User: The target is an AAA+ ATPase domain-containing protein from Pseudomonadota, and the design is a 75-residue minibinder.

Target: MLLQNETLTPAARKHFSLFRNPFSDDINSRDDVFLSPDIRLCRELLWDVAKNGGFCALVGESGSGKTTIREELLERIRREGAPVIVIEPYILAMEDNDVKGKTLKSAQIAETIISALDPSASLKRTPHARFKQLHDLLKASYKSGNTHVLIIEEAHSLPVATLKHLKRFRELKDGYARLLGVVLIGQPELKIKLSAHNPEVREVVQRCEVVELEPLDRHLVEYVAHKIARVGGRAEDIFEPEAFDAIRTKLTRTVRGGKAVDAISICYPLVVNNLLARAMNIAADIAAVKINADLIMEAV

Starting design: MELVEFKSEVTADDGRKPEKFLVLIYRKGDKLVELVRKFGEAVYEGSIPYSDVEEVKFKFKYRDVEYTVIAKRTQ

The predicted pose of the binder on its target:
């Protein structure tokens, strides 16, 4: 990501008559989330895993909307009153420092599950007893009407040994009922780790749907229109039609010295947000009525 | 990978009461992927070359019963 973070200034909000920043991280209602076709696919897969158990992976570059999709899942659970218990072991992101002997990461997952279901529980001493403990807790919670989903962010940083152990968590059952869904969220390296050609994880990946978030390119106009509409504006009042082609062009040039066939899009939501915030700030500074292609190309 | 909007009907070929399945049809590169899920796992995955077809018809087997899916594009 080469674009610097940019915040829409109060002057730019006034200039375009917007009642709040269209590019803030805050989700104030379900209508704030843009549901592109790839996000809708991810939404359906995550929902199925959260409700029915199983295993899926959400893969995307930084700024592709992975966090937004996780937050939308949590909001959907709340909004629909779904009896889904979400379990999120955050500590895995802090272990990129080459700490040895990492069966501890699997043990931390087990501890997180137990603590989520019974905060007062004393952890059993042995791995076998602890796994039985969490299995019994999940069964009791399921019989009370709950389902459970384990969400692991930054999963591209997981050791292969931890990935192999996820099969055991995923396969926790009471009869036909899977007790725990597993959702992995990470950068594209995760897709490689979960490849069916990697024999160390083959058993884990056979039933894992891996979904990759793609750049906005074909849905860019709809995305921008959605973001502006949520804050009281109309995209056609702010942007000339040719500005959107300029955005795609500006965000396609990625490899120095590379050939055109090697060009890739970086037209991800975060990158678009930063570019548009910068362009709108410039437009306000020069009192431009609309943002045209030249202004997009000038925004750095 | 992009969801393509289809409205799907699933029928058992032996005439029994249909089980509930999740059917997802999505674009993956130059392919249209047909995914059927039950109990949080894929029970069928197929693909055809991507096109703007109005209807997709395919079959799958689950617990020794054959099912037919007819999916009609809504957009």
């Amino acid at each position: 990501m080469l674009l610097q973070n940019e915040t829409l200034t109060p002057a730019a909000r006034k200039h375009f008559s917007l009642f709040r920043n269209p590019f803030s991280d805050d989700i104030n209602s379900r209508d704030d989330v843009f549901l592109s076709p790839d996000i809708r696919l991810c939404r359906e897969l995550l929902w199925d895993v959260a409700k029915n158990g199983g295993f899926c992976a959400l893969v995307g570059e930084s700024g592709s909307g992975k966090t937004t999709i996780r937050e939308e899942l949590l909001e959907r659970i709340r909004r629909e009153g779904a009896p889904v218990i979400v379990i999120e072991p955050y500590i895995l992101a802090m272990e990129d420092n080459d700490v040895k002997g990492k069966t501890l990461k699997s043990a931390q997952i087990a501890e997180t599950i137990i603590s989520a279901l019974d905060p007062s529980a004393s952890l059993k001493r042995t791995p076998h007893a602890r796994f039985k403990q969490l299995h019994d807790l999940l069964k009791a919670s399921y019989k009370s009407g709950n389902t459970h989903v384990l969400i692991i962010e930054e999963a591209h940083s997981l050791p292969v040994a931890t990935l192999k152990h996820l099969k055991r968590f995923r396969e926790l059952k009471d009869g036909y009922a899977r007790l725990l869904g597993v959702v992995l969220i990470g950068q594209p390296e995760l897709k490689i780790k979960l490849s069916a050609h990697n024999p160390e994880v083959r058993e884990v990946v056979q039933r894992c749907e891996v979904v990759e978030l793609e750049p906005l390119d074909r849905h860019l106009v709809e995305y921008v229109a959605h973001k502006i509409a949520r804050v009281g504006g109309r995209a056609e009042d702010i942007f000339e039609p040719e500005a959107f082609d300029a955005i795609r062009t500006k965000l396609t040039r990625t490899v120095r010295g590379g050939k055109a066939v090697d060009a890739i899009s970086i037209c991800y939501p975060l990158v678009v947000n930063n570019l548009l915030a910068r362009a709108m700030n410039i437009a306000a500074d020069i009192a431009a009525v609309k943002i045209n292609a030249d202004l997009i190309m000038e925004a750095v | 990978m992009e969801l393509v909007e289809f409205k799907s009907e699933v029928t058992a070929d032996d005439g029994r009461k249909p089980e509930k399945f999740l059917v997802l049809i999505y674009r993956k590169g130059d392919k249209l992927v047909e995914l059927v899920r039950k109990f949080g796992e894929a029970v069928y995955e197929g693909s055809i070359p991507y096109s703007d077809v109005e209807e997709v018809k395919f079959k799958f087997k689950y617990r020794d019963v054959e099912y037919t899916v007819i999916a009609k594009r809504t957009q």

How does the binder sit?

Expert: Its N-terminal loop lies against target Pro37, Arg40, Leu41 and Val211, while its second strand covers the target helix from Leu41 to Asp48. Binder Glu5, Arg37 and Glu41 add salt bridges. These structures, and the effect of every edit, are inferred by computation rather than measured. Each step edits the template, the best design so far, and is compared with it.

User: What does Met1Arg + Glu41Trp do?

Expert: Binder Met1 rests on target Val211, and Glu41, in the fourth strand, pairs with target Arg178 and Arg207. The edits are expected to hurt badly. No reliable binding position emerges, perhaps because a nonpolar contact gains a charge while the salt bridges disappear.

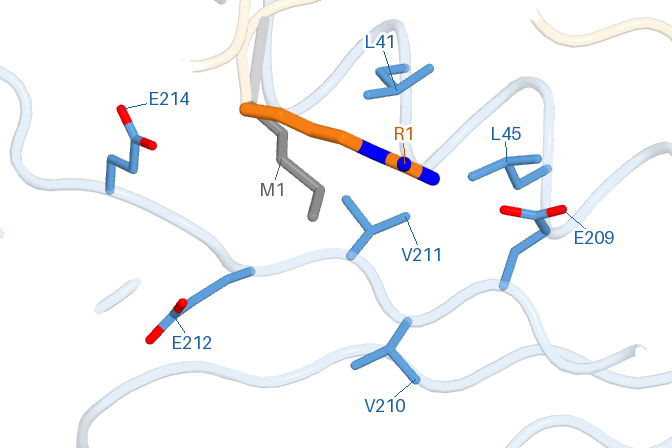
Met1Arg overlaid on the template's pose, with the old side chain gray, the new one orange, and target residues including Val211 and Glu214 blue. Each close-up shows one of several predicted models, with close polar atoms joined by dashes; the discussion ignores those that don't recur across predictions.

User: And Leu3Ile + Gly40Arg?

Expert: Binder Leu3 contacts target Arg40 and Leu41 and makes a backbone hydrogen bond with Pro37. Gly40, in a binder loop, grazes the target around Asn52 and Gly53. This step is computed to be strongly unfavorable, and the binder's placement becomes uncertain. Arginine may not fit where glycine does, and isoleucine's branching could disturb the backbone pairing.

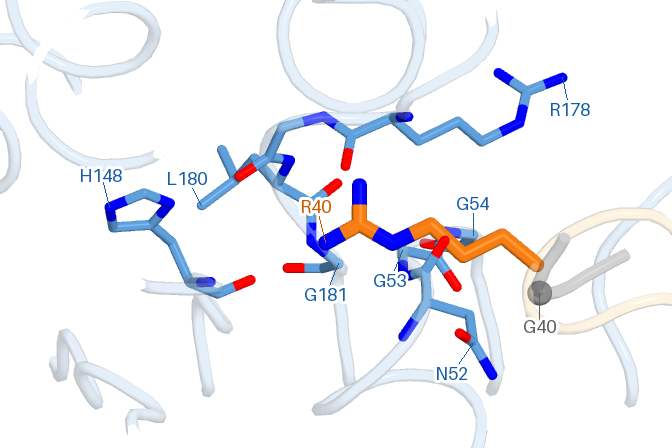
Gly40Arg near target Asn52, Gly53 and Arg178.

User: What about Leu22Ile + Leu24Tyr?

Expert: Both sit in the second strand, Leu22 against target Asp48 and Leu24 against target Leu41, Glu44 and Leu45. Replacing them is expected to hurt greatly. The prediction yields no dependable complex, possibly because tyrosine is too large to lie against this helix.

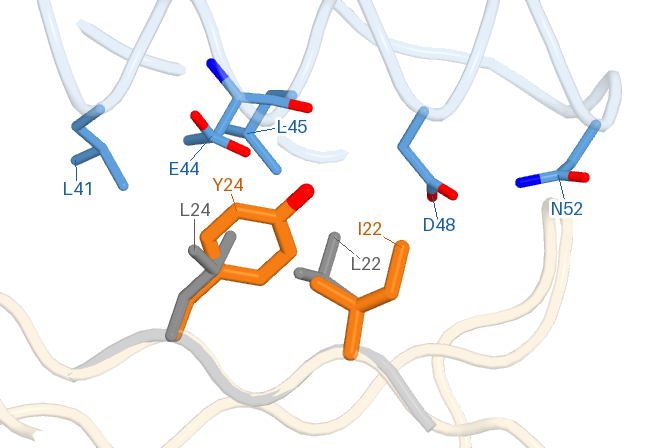
Leu22Ile + Leu24Tyr facing target Leu41, Glu44, Leu45 and Asp48.

User: How does Leu35Met + Glu45Asp fare?

Expert: Target Glu209 touches binder Leu35, in the third strand, and lies near the like charge of binder Glu45, in the fourth. The pair is computed to be highly unfavorable, leaving the docking unresolved. Any repulsion relieved by the shorter acid may be outweighed by losing leucine's shape or by aspartate's poor fit in strands.

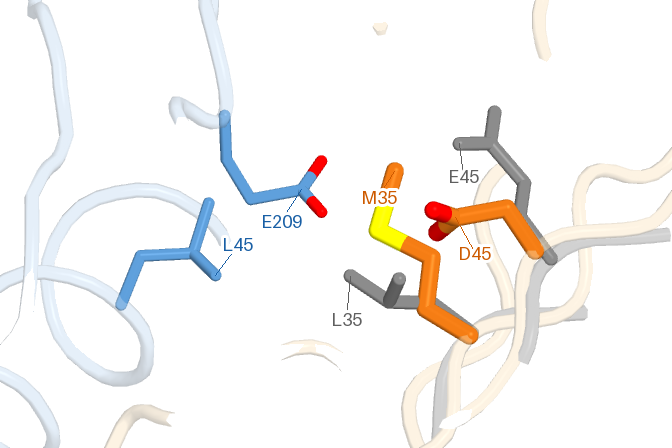
Leu35Met + Glu45Asp beside target Leu45 and Glu209.

User: What happens with Phe39Thr + Gly40Tyr?

Expert: Both loop residues brush target Asn52 and Gly53, and Phe39 just reaches target Arg178. The step is expected to hurt severely, with no convincing arrangement of the two chains. As with arginine earlier, a bulky replacement for Gly40 may crowd the target or strain the loop, though neither was tried alone.

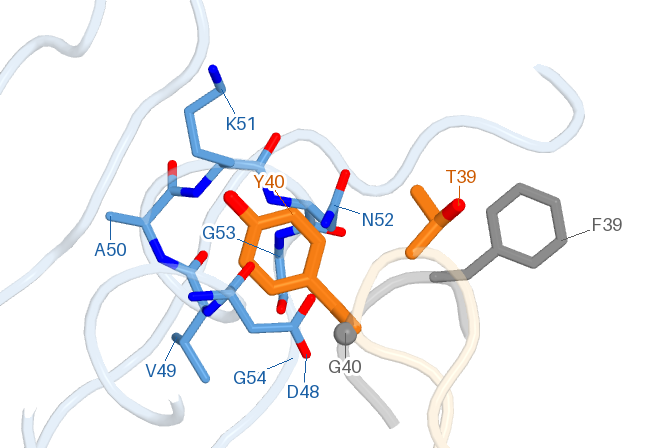
Phe39Thr + Gly40Tyr near target Asp48 through Gly54.

User: And Glu2His + Arg37Tyr?

Expert: Binder Glu2 leans on target Pro37, near the like-charged Glu214. Binder Arg37, in the third strand, lies on target Leu45 and bridges to Asp48 and Glu209. The result is computed to be very unfavorable. The binder cannot be placed reliably, plausibly because tyrosine cannot replace arginine's pairing with those acids.

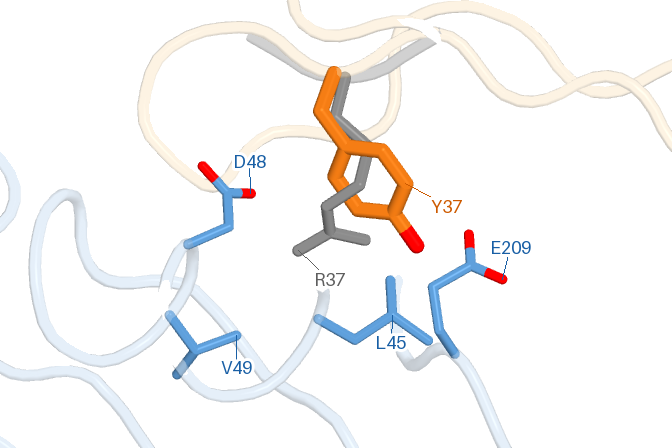
Arg37Tyr among target Leu45, Asp48 and Glu209.

User: What does Glu5Lys + Leu35Pro do?

Expert: Glu5, in the N-terminal loop, forms a salt bridge with target Arg40, while Leu35 meets target Glu209. These edits are expected to hurt considerably, and no clear pose remains. Lysine would face another positive charge, and proline, lacking a backbone NH, probably disrupts the strand.

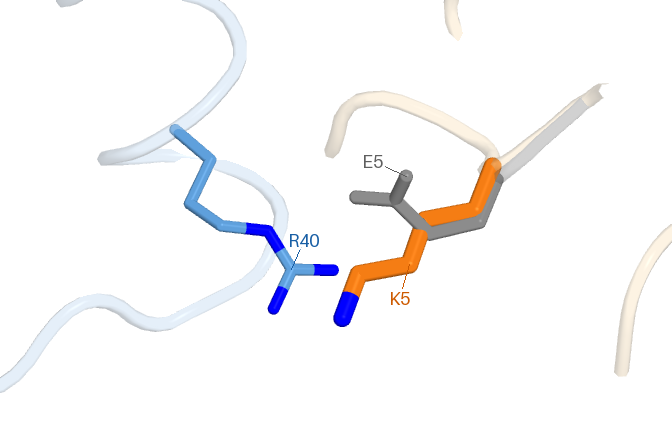
Glu5Lys next to target Arg40.

User: What about Met1Arg + Leu3His?

Expert: Met1 covers target Val211, and Leu3 nestles against target Arg40 and Leu41. Changing both is computed to be strongly unfavorable. The new contacts are uncertain, but polar side chains likely suit this largely nonpolar patch poorly.

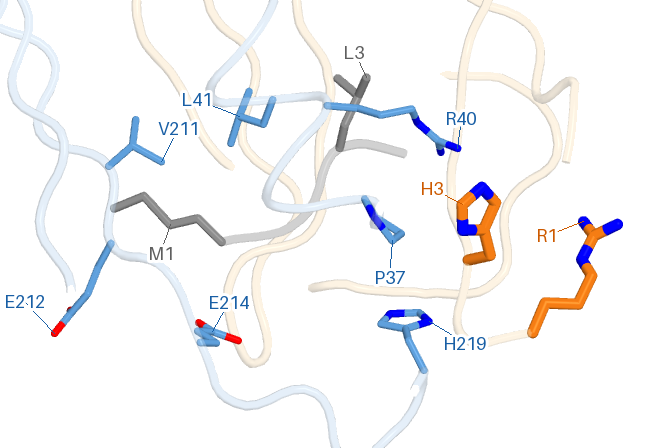
Met1Arg + Leu3His near target Pro37, Arg40, Leu41 and Val211.

User: How does Glu2Asp + Ile25Phe fare?

Expert: Glu2 touches target Pro37 and sits near its Glu214, while binder Ile25, in the second strand, has no consistent target contact. The step is expected to help greatly, and both edits enter the template. Asp2 still touches target Pro37 and gains a salt bridge to Arg218 and a hydrogen bond to His219, despite now lying near target Asp38. The shorter acid seems better placed, but Phe25, still without steady contact, could contribute through the fold.

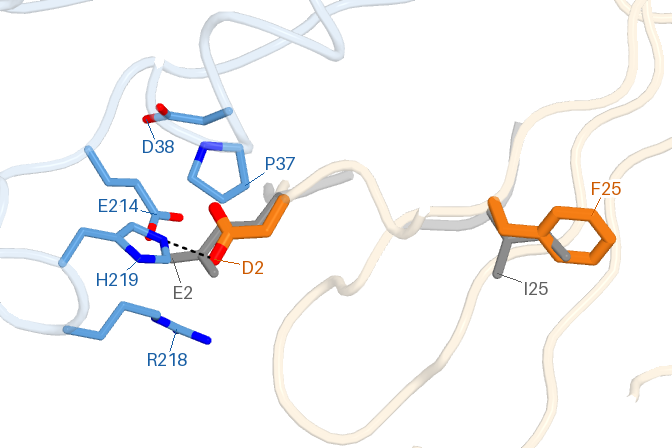
Glu2Asp + Ile25Phe with target Pro37, Arg218 and His219.

User: And Leu35Gln + Arg37Asp?

Expert: In this template, Leu35 still meets target Glu209, and Arg37 lies on target Leu45 and pairs with Asp48. The combination is computed to be highly unfavorable, with no trustworthy placement. Aspartate probably turns attraction to this acidic patch into repulsion.

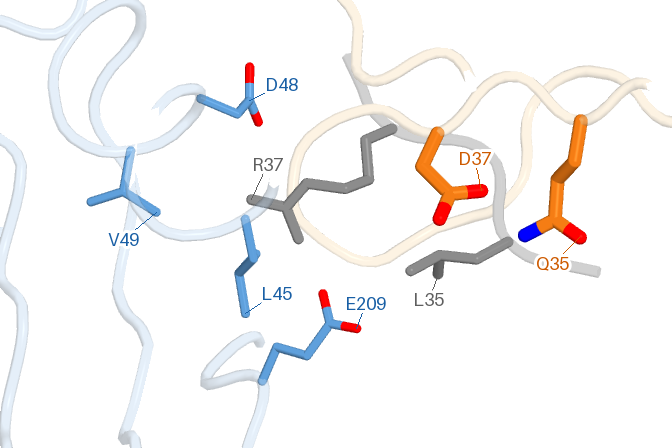
Leu35Gln + Arg37Asp beside target Leu45, Asp48 and Glu209.

User: What happens with Asp2Lys + Tyr26Arg?

Expert: Asp2 engages target Arg218 and His219, and Tyr26, in the second strand, rests on target Leu41. Together the edits are expected to hurt badly. The complex is poorly defined, perhaps because lysine repels target Arg218 while arginine puts a charge against a nonpolar side chain.

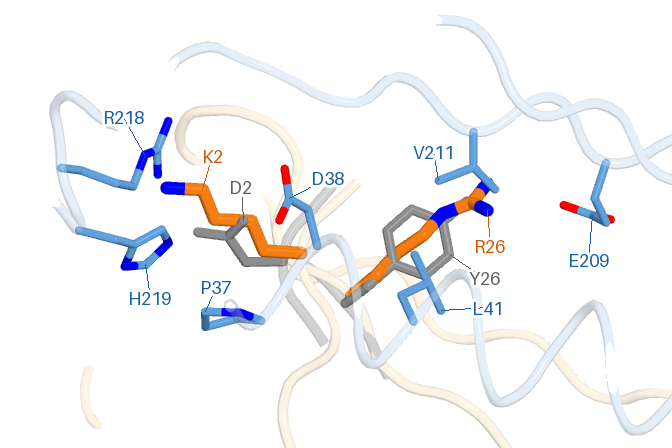
Asp2Lys + Tyr26Arg near target Leu41, Arg218 and His219.

User: What about Asp2Phe + Arg27Gln?

Expert: Target Arg218 pairs with binder Asp2 but also lies near the like charge of binder Arg27, in the second strand. This step is computed to be very unfavorable. Phe2 lies against target Pro37, Asp38 and Arg218, and Gln27 only skims that arginine. Packing and reduced repulsion apparently cannot repay the lost salt bridge and hydrogen bond.

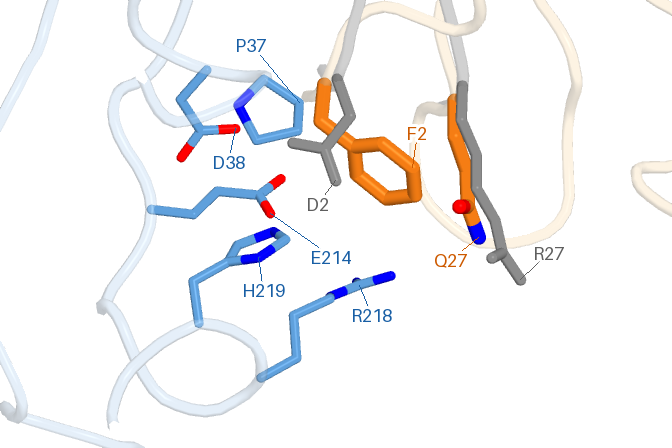
Asp2Phe + Arg27Gln with target Pro37, Asp38 and Arg218.

User: And Met1Tyr + Asp2Ile?

Expert: Met1 now rests on target Leu41 and Val211, while Asp2 holds target Arg218 and His219. Swapping them is expected to hurt substantially. Tyr1 contacts target Val211 and Glu212 and hydrogen bonds with Glu214 and the Val210 backbone, but Ile2 keeps only target Pro37. Losing aspartate's polar contacts may outweigh whatever tyrosine adds.

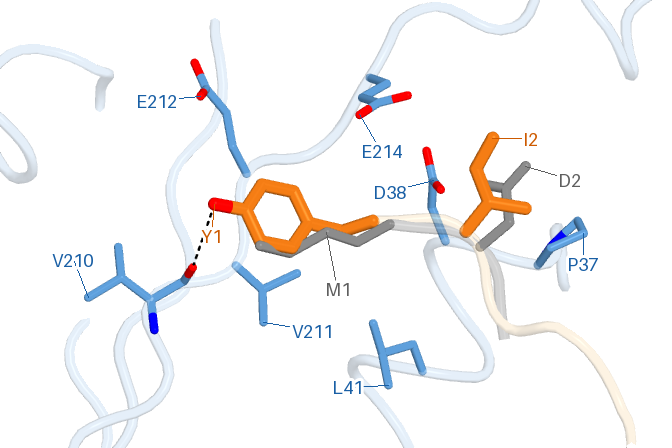
Met1Tyr + Asp2Ile near target Pro37, Val210, Val211 and Glu212.

User: What does Glu5Leu + Phe39Leu do?

Expert: Glu5 pairs with target Arg40, and in this template Phe39 has a backbone hydrogen bond with target Arg178. The edits are computed to be strongly unfavorable. The binder sits differently, with Leu5 on target Lys139 and Ala140 and Leu39 making no lasting contact. This suggests the lost salt bridge helps set the binder's orientation.

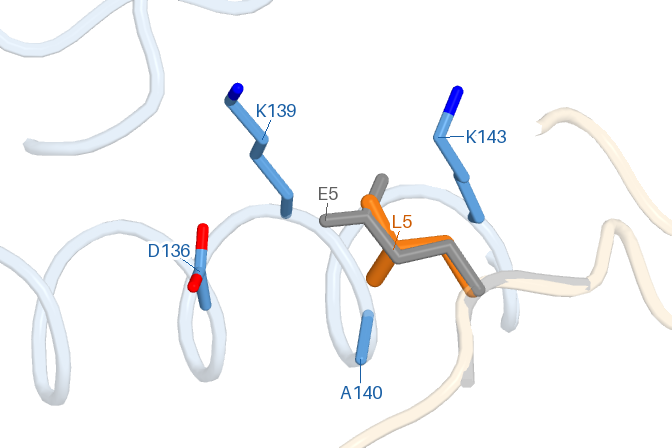
Glu5Leu near target Lys139 and Ala140, with the template overlaid on the variant's pose.

User: How does Met1Phe + Glu41Val fare?

Expert: Met1 covers target Leu41 and Val211, and binder Glu41 forms a salt bridge with target Arg178. The pair is expected to hurt severely, leaving no credible pose. Valine, like tryptophan earlier, cannot supply the negative charge, and a rigid ring may fit less well than flexible methionine.

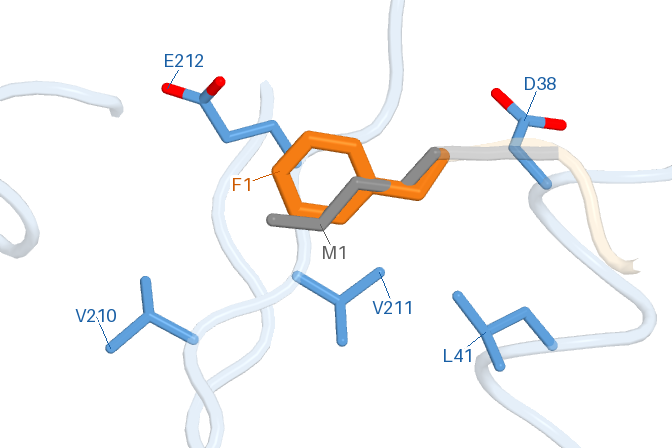
Met1Phe beside target Leu41 and Val211.

User: What about Phe39Asn + Arg63Asn?

Expert: Phe39 makes its backbone hydrogen bond with target Arg178, and Arg63, in another binder loop, grazes target Tyr176. This step is computed to be strongly favorable, and both edits join the template. Asn39 keeps the backbone bond, while Asn63 has no consistent target contact, so the contacts do not explain the gain. Asparagine may suit the shape of either loop.

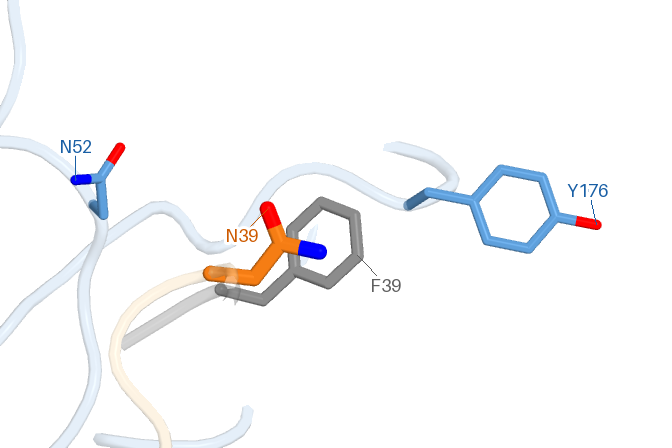
Phe39Asn with target Asn52 and Tyr176.

User: Which design is best overall?

Expert: The one carrying Glu2Asp + Ile25Phe + Phe39Asn + Arg63Asn. It is computed to be far more favorable than the start, and its interface is predicted with confidence.

Final design: MDLVEFKSEVTADDGRKPEKFLVLFYRKGDKLVELVRKNGEAVYEGSIPYSDVEEVKFKFKYNDVEYTVIAKRTQ

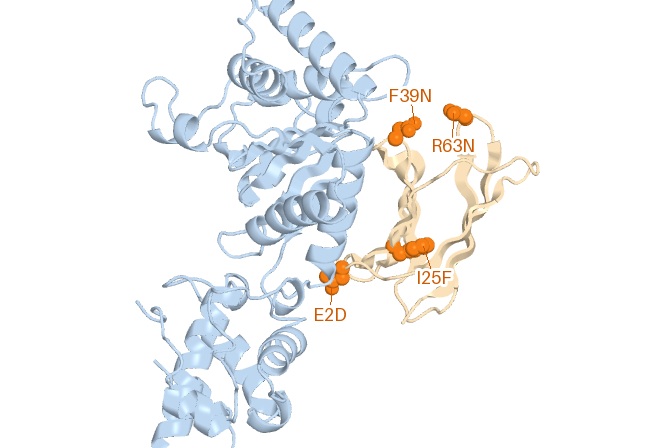
The whole final complex, with the target pale blue, the binder pale orange and the side chains that differ from the start as orange spheres.

User: What does this target want from a binder?

Expert: The predictions favor a nonpolar center, with binder Met1, Leu3, Leu24 and Tyr26 covering target Leu41, Leu45 and Val211, flanked by binder Leu22 and Leu35. Around it they favor matched charges: a short acid at binder position 2 for target Arg218 and His219, Glu5 for target Arg40, Arg37 for target Asp48, and Glu41 for target Arg178. The best design also keeps Gly40 and carries Phe25, Asn39 and Asn63.

Because the edits all come in pairs, each position's role is an inference. With that caution, the predictions argue against removing or reversing the paired charges, putting polar or bulkier side chains in the nonpolar center, placing proline in a contacting strand, and replacing binder Gly40 with a large residue.